Scientist: The target is a polymerase nucleotidyl transferase domain-containing protein from Ignavibacteriota, possibly just one domain of it: MYSKENVETIIRSFLEAIQNEIHVDGVYLFGSYAKGTPSKYSDIDLAIVSRDFEGIRFFDRKRLIKYIVKVNTDIQLHPFKTDYFTTDDPFVEEIIRTGIRFN

The starting design is a 70-residue minibinder: QYSYAELVEKGSRLHAELIKDPEKLEAFFAAHPESKRKFDFFLRAARHYESREDAEEFLLKLVIIAIKNQ

Backbone model:
């Protein structure tokens, strides 16, 4: 398990690592770490919003997986094309409602 | 020692074999018990926004980690 300060450092390191790959429009920590209920095996659930995503989760995750391996493999990436990041999507609504924004 | 791009390439090839062949997947988990524990926890957590595709993508990450740690 990571402390709150360690999670923040991991997120900032990841954002630095990807800054030349994509334009980041939004960053949200959500899931157990945002709720304060992480367990030993909990992922760091990180939503990244970008106009540069294709909007196909497999391709958008694959594009960035080498940066996850470099920075911290406990990052679970949730990519969102900016135009699709709207509260009409119940998942997006939950992320915005319960998550912590980092940019 | 591999670059991060080489790890992803090697991991993707092994992953494709594992999702096609249950016996190879079982052997991989027997060789990598920490990956098995992480995978079982991922499945048991039962997060409502996660699908079979999410589980297969998580397995890819575990395969890459296993190769990196060899």
């Amino acid at each position: 398990m990571y402390s709150k300060e360690n999670v923040e450092t991991i997120i900032r390191s990841f954002l630095e690592a990807i800054q030349n790959e994509i334009h980041v429009d939004g960053v949200y920590l959500f899931g157990s770490y945002a709720k304060g209920t992480p367990s030993k095996y909990s992922d760091i659930d990180l939503a990244i919003v970008s106009r540069d995503f294709e909007g196909i989760r497999f391709f958008d995750r694959k594009r960035l997986i080498k940066y996850i391996v470099k920075v911290n493999t406990d990052i679970q990436l949730h990519p969102f094309k900016t135009d699709y990041f709207t509260t009409d999507d119940p998942f997006v609504e939950e992320i915005i409602r319960t998550g912590i924004r980092f940019n | 020692q591999y670059s991060y791009a080489e790890l992803v390439e090697k991991g993707s090839r092994l992953h494709a074999e594992l999702i096609k062949d249950p016996e190879k997947l079982e052997a991989f988990f027997a060789a990598h018990p920490e990956s098995k524990r992480k995978f079982d926890f991922f499945l048991r957590a039962a997060r409502h926004y996660e699908s079979r595709e999410d589980a297969e993508e998580f397995l890819l990450k575990l395969v890459i980690i296993a190769i990196k740690n060899q």

How does it sit?

Colleague: All structures and outcomes here are computed from models of the interface, not measured. On binder helix 1, Tyr4 rests against target Val69 and Lys70, and Val8 against target Ile65 and Lys66. Helix 3 meets target Tyr41, and the following loop reaches target Phe30, Asp45 and Phe91. Helix 4 runs from target Arg57 and Arg61 across to Thr73 and Gln76.

Scientist: Taking that as the parent, would phenylalanine 41 to methionine with aspartate 54 to tyrosine strengthen the grip?

Colleague: No, the predicted grip weakens. In the parent, Phe41 on helix 3 leans on target Tyr41, and Asp54 on helix 4 forms salt bridges with target Arg57 and Arg61. Tyrosine lacks that charge, but the candidate has no reliable pose, and either replacement could be responsible.

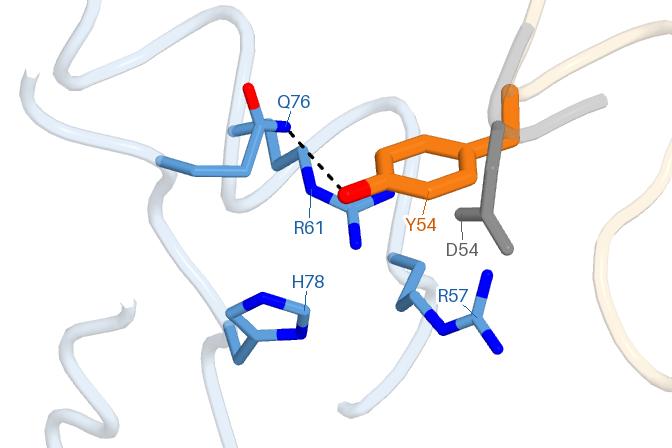
Aspartate 54 to tyrosine, with the old side chain gray, the new one orange, and target Arg57, Arg61, Gln76 and His78 blue. Throughout, dashed lines are the polar contacts of just the one model drawn; only those that persist from model to model count as bonds in the text.

Scientist: Does it bind better with valine 8 to lysine and phenylalanine 58 to tyrosine?

Colleague: No, it is predicted to bind far worse. Binder Val8 sits against target Ile65 and Lys66, while binder Phe58 on helix 4 only grazes target Asp43 and Gln76. The candidate's placement is uncertain, but a positive charge beside a hydrophobic residue and another lysine is plausibly costly.

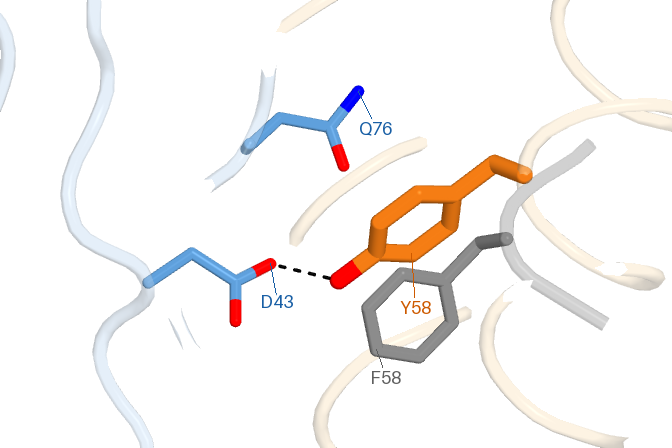
Phenylalanine 58 to tyrosine, with target Asp43 and Gln76.

Scientist: True or false: serine 51 to threonine would outperform the parent.

Colleague: False, the two are expected to tie. Either side chain at this loop position just brushes target Arg57, so the added methyl group seems to have little to work with. Serine stays.

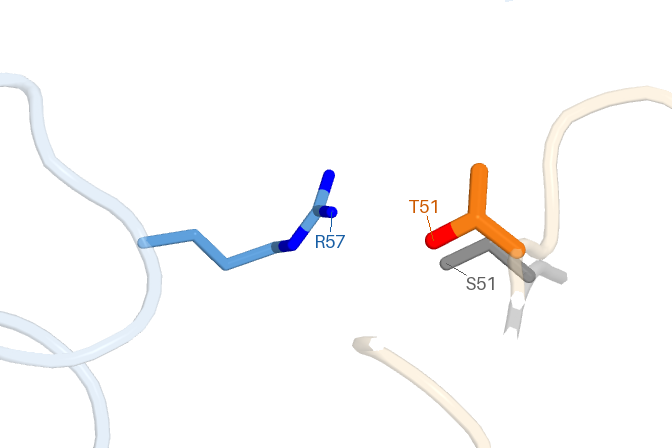
Serine 51 to threonine, near target Arg57.

Scientist: Tyrosine 49 to lysine plus aspartate 54 to glutamate: good idea or bad idea for binding?

Colleague: Bad idea; predicted binding drops sharply. The parent's loop lays Tyr49 against target Phe30 and Phe91, an aromatic patch that probably suits a ring better than a charged amine. Glutamate keeps the charge at 54 but lengthens the reach. Without a dependable pose or separate replacements, the cause stays open.

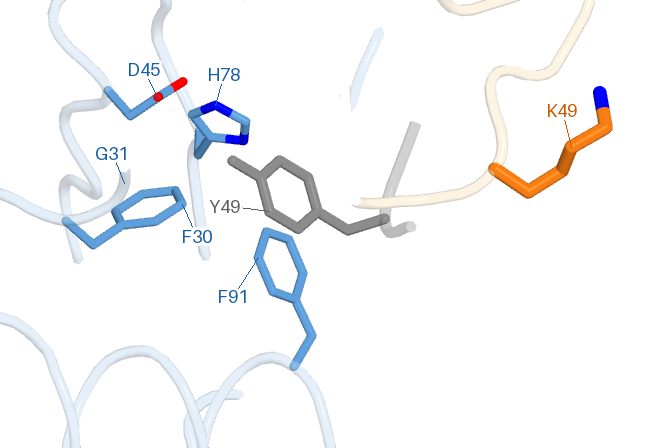
Tyrosine 49 to lysine, overlaid on the parent's pose, with target Phe30, Asp45, His78 and Phe91.

Scientist: Would phenylalanine 41 to isoleucine with lysine 61 to leucine tighten the hold?

Colleague: No, the modelled hold is much weaker. Lys61 on binder helix 4 hydrogen-bonds to target Gln76 and the backbone of target Thr73 and Ile75, which a leucine side chain cannot do. Losing the ring beside target Tyr41 may also matter, though the new contacts are too uncertain to read.

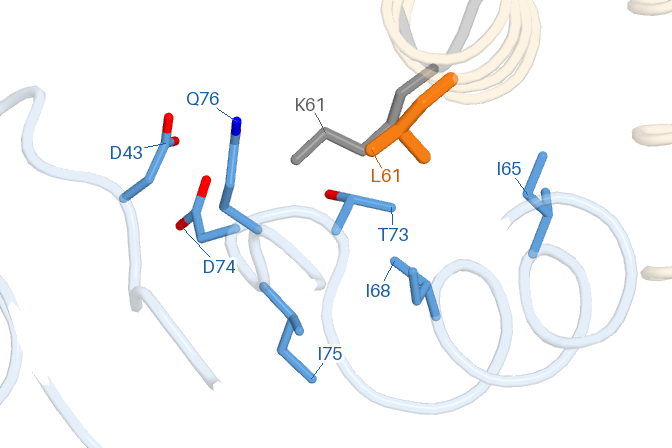
Lysine 61 to leucine, with target Thr73, Ile75 and Gln76 among its neighbours.

Scientist: Is binding better with aspartate 54 to glutamine and phenylalanine 58 to arginine?

Colleague: No, it is predicted to be about the same. Binder Gln54 loses the salt bridges to target Arg57 and Arg61, while binder Arg58 gains one with target Asp43 and lies against Gln76. Binder Glu34 picks up target Tyr41, and some helix 4 packing disappears. Gains and losses may cancel, and the starting design remains the parent.

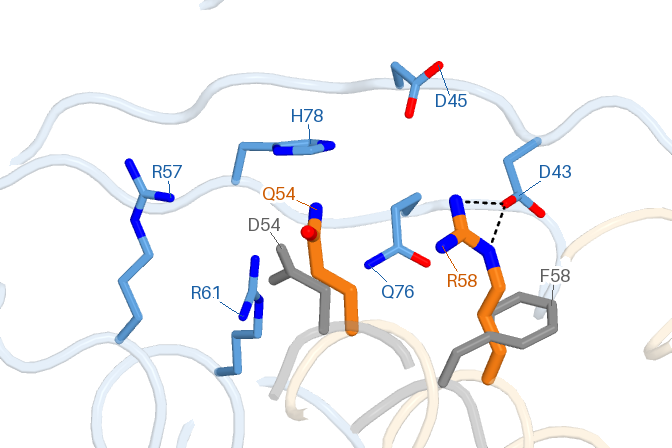
Aspartate 54 to glutamine and phenylalanine 58 to arginine, with target Asp43, Arg57, Arg61 and Gln76.

Scientist: True or false: tyrosine 4 to isoleucine with lysine 61 to isoleucine would beat the parent.

Colleague: False, it is computed to underperform. This candidate gives up the amine that hydrogen-bonds to target Thr73, Ile75 and Gln76, along with the ring lying on target Val69 and Lys70. No trustworthy pose emerges, and either loss might account for the decline. The parent keeps Tyr4 and Lys61.

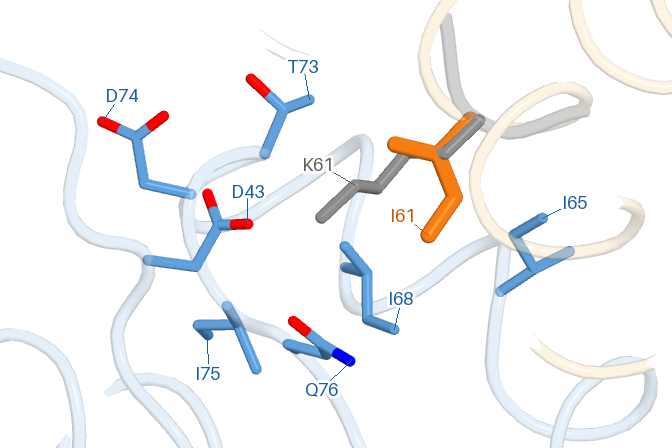
Lysine 61 to isoleucine, near target Thr73, Ile75 and Gln76.

Scientist: Valine 8 to isoleucine with phenylalanine 58 to tyrosine: good idea or bad?

Colleague: Good idea; predicted affinity rises, and this becomes the parent. Ile8 stays against target Ile65 and Lys66. Tyr58 hydrogen-bonds to target Asp43 and packs against it and Gln76. Binder Lys38 gains a salt bridge to target Asp74, although binder Leu60 and Ile64 lose some packing. The earlier Tyr58 candidate differs only in having Lys8, so isoleucine is clearly preferred to lysine there. How the present pair shares the gain is unresolved.

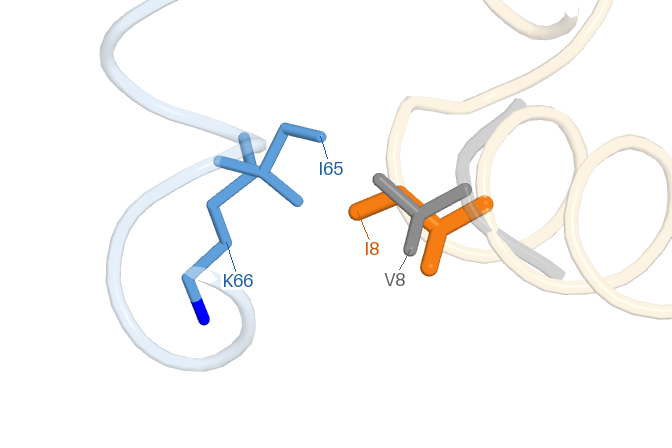
Valine 8 to isoleucine, with target Ile65 and Lys66.

Scientist: Would alanine 5 to aspartate strengthen the grip?

Colleague: Yes, it strengthens predicted binding. Ala5 on helix 1 has no consistent partner, whereas Asp5 forms a salt bridge with target Lys66. That charge pairing probably explains the gain, and Asp5 joins the parent.

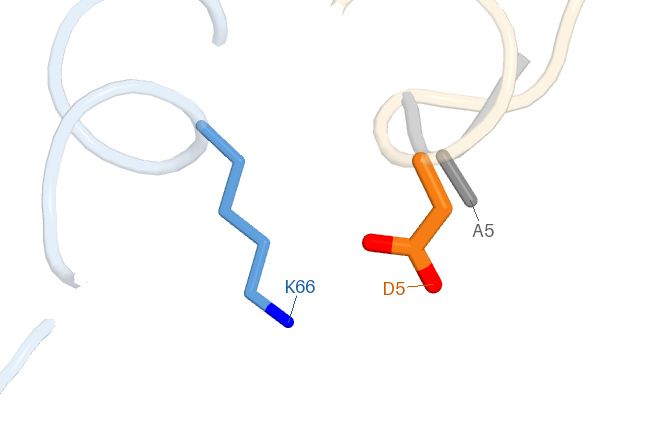
Alanine 5 to aspartate, beside target Lys66.

Scientist: Does it bind better with aspartate 5 to leucine?

Colleague: No, it is predicted to be worse. The bridge to target Lys66 goes, and leucine finds no lasting contact. Binder Ile64 and Lys68 also lose their packing against target Ile65 and Val69, respectively. This position appears to reward negative charge over hydrophobic bulk.

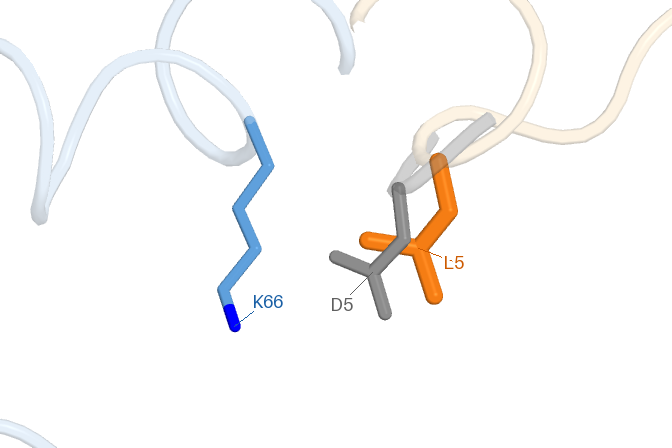
Aspartate 5 to leucine, beside target Lys66.

Scientist: True or false: isoleucine 65 to leucine would outperform the parent.

Colleague: False, they tie in the prediction. Both isomers touch target Thr73 from binder helix 4. Binder Lys38 trades a salt bridge with target Asp43 for packing against target Tyr41, and other contacts shuffle without evident benefit. The parent keeps isoleucine.

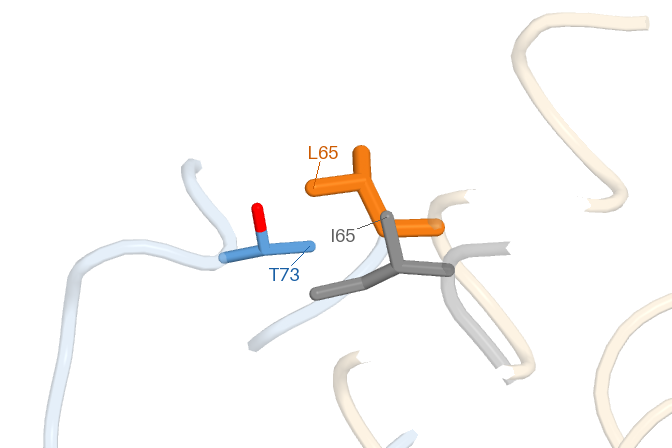
Isoleucine 65 to leucine, with target Thr73.

Scientist: Tyrosine 58 to leucine: good or bad for binding?

Colleague: Bad; modelled binding drops. Leucine keeps neither the hydrogen bond to target Asp43 nor the packing against Asp43 and Gln76. Binder Lys61 also loses its bond to target Gln76, and new contacts with target Tyr41 and Glu94 do not compensate. Reach and a polar tip seem useful here, consistent with arginine engaging the same residues.

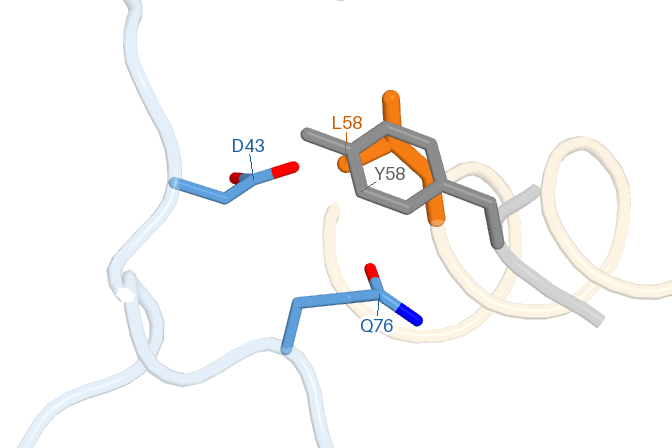
Tyrosine 58 to leucine, with target Asp43 and Gln76.

Scientist: Would aspartate 54 to asparagine improve the hold?

Colleague: No, the expected hold weakens. Salt bridges to target Arg57 and Arg61 give way to a hydrogen bond with Arg61, and binder Arg37 loses its bond to target Tyr41. Asparagine is similar in size, so charge is the likely difference. In the earlier tie, Arg58 may have offset a similar cost from Gln54.

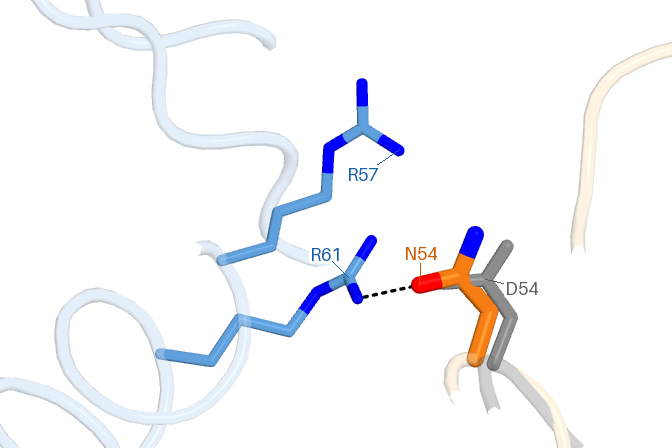
Aspartate 54 to asparagine, with target Arg57 and Arg61.

Scientist: Is binding better with lysine 68 to phenylalanine?

Colleague: No, it is computed to be about the same. Near the end of helix 4, either side chain rests on target Val69, suggesting that lysine's carbon chain already suffices. Binder Ile8 shifts from target Lys66 to Lys62, among other changes that bring no net gain. Lysine stays.

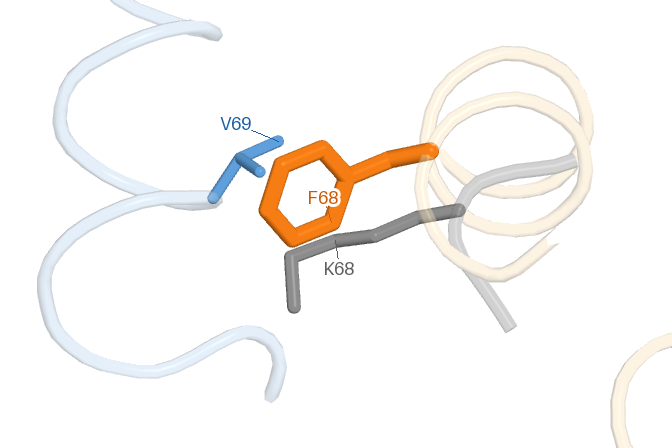
Lysine 68 to phenylalanine, next to target Val69.

Scientist: True or false: glutamate 57 to serine would beat the parent.

Colleague: True, it is predicted to win by a wide margin, and it becomes the parent. Glu57 on helix 4 forms a salt bridge with target Arg61, touches target Phe58 and hydrogen-bonds to its backbone. Serine still touches that phenylalanine and hydrogen-bonds to Arg61. Binder His15 now reaches target Phe58, and binder Arg47 settles against target Phe30 and Phe91. The smaller side chain may let the surfaces fit more closely, outweighing the lost bridge.

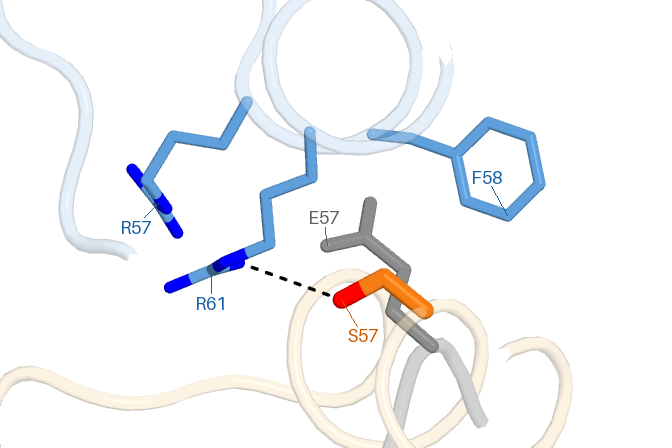
Glutamate 57 to serine, with target Arg57, Phe58 and Arg61.

Scientist: Tyrosine 4 to leucine plus leucine 60 to valine: good idea or bad?

Colleague: Bad idea; predicted binding falls steeply. Leu4 keeps target Val69 but exchanges Lys70 for Lys66. On helix 4, Leu60 lies against target Phe58 and Lys62, whereas the shorter valine merely skims target Ile65. The binder also loses its Asp5 salt bridge, His15's contact with target Phe58 and Arg47's with target Phe91. The fit seems broadly disturbed, though neither replacement can be singled out.

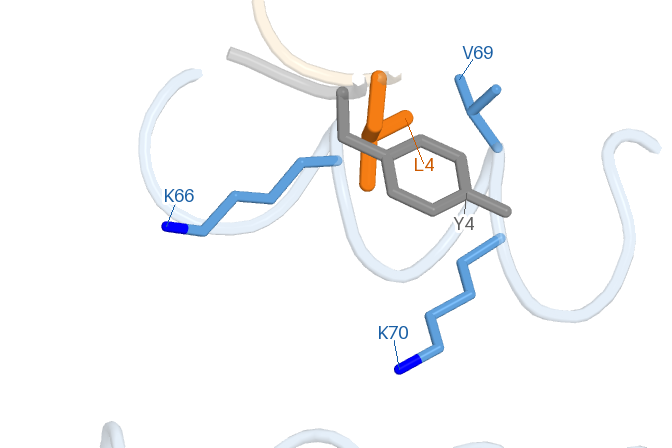
Tyrosine 4 to leucine, with target Lys66, Val69 and Lys70.

Scientist: Which candidate is best overall?

Colleague: The one carrying alanine 5 to aspartate, valine 8 to isoleucine, glutamate 57 to serine and phenylalanine 58 to tyrosine. Its interface is confidently modelled, and its predicted binding is far better than the starting design's.

Its sequence is: QYSYDELIEKGSRLHAELIKDPEKLEAFFAAHPESKRKFDFFLRAARHYESREDAESYLLKLVIIAIKNQ

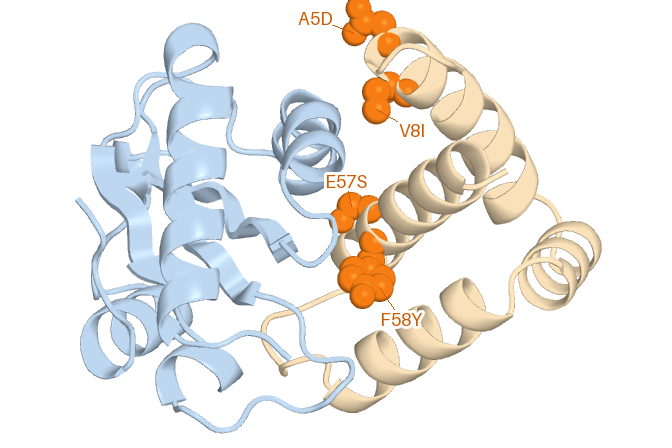
The whole final complex, with the target pale blue, the binder pale orange and side chains that differ from the start as orange spheres.

Scientist: What does this target want from a binder?

Colleague: The predictions favor aspartates at binder positions 5 and 54, facing target Lys66 and the Arg57 and Arg61 pair. They favor a hydrophobic isoleucine at 8 against target Ile65, a tyrosine at 58 reaching target Asp43, and a small serine at 57 beside target Phe58.

They also support keeping binder Tyr4, Phe41, Tyr49 and Leu60 for packing and Lys61 for hydrogen bonds, although that evidence comes only from paired replacements. Binder positions 51, 65 and 68 tolerate the alternatives tried without benefit.

They disfavor lysine at 8, leucine at 5 or 58, and removing the charge at 54 without compensation. They also count against glutamate at 57, where overall fit appears to matter more than a salt bridge.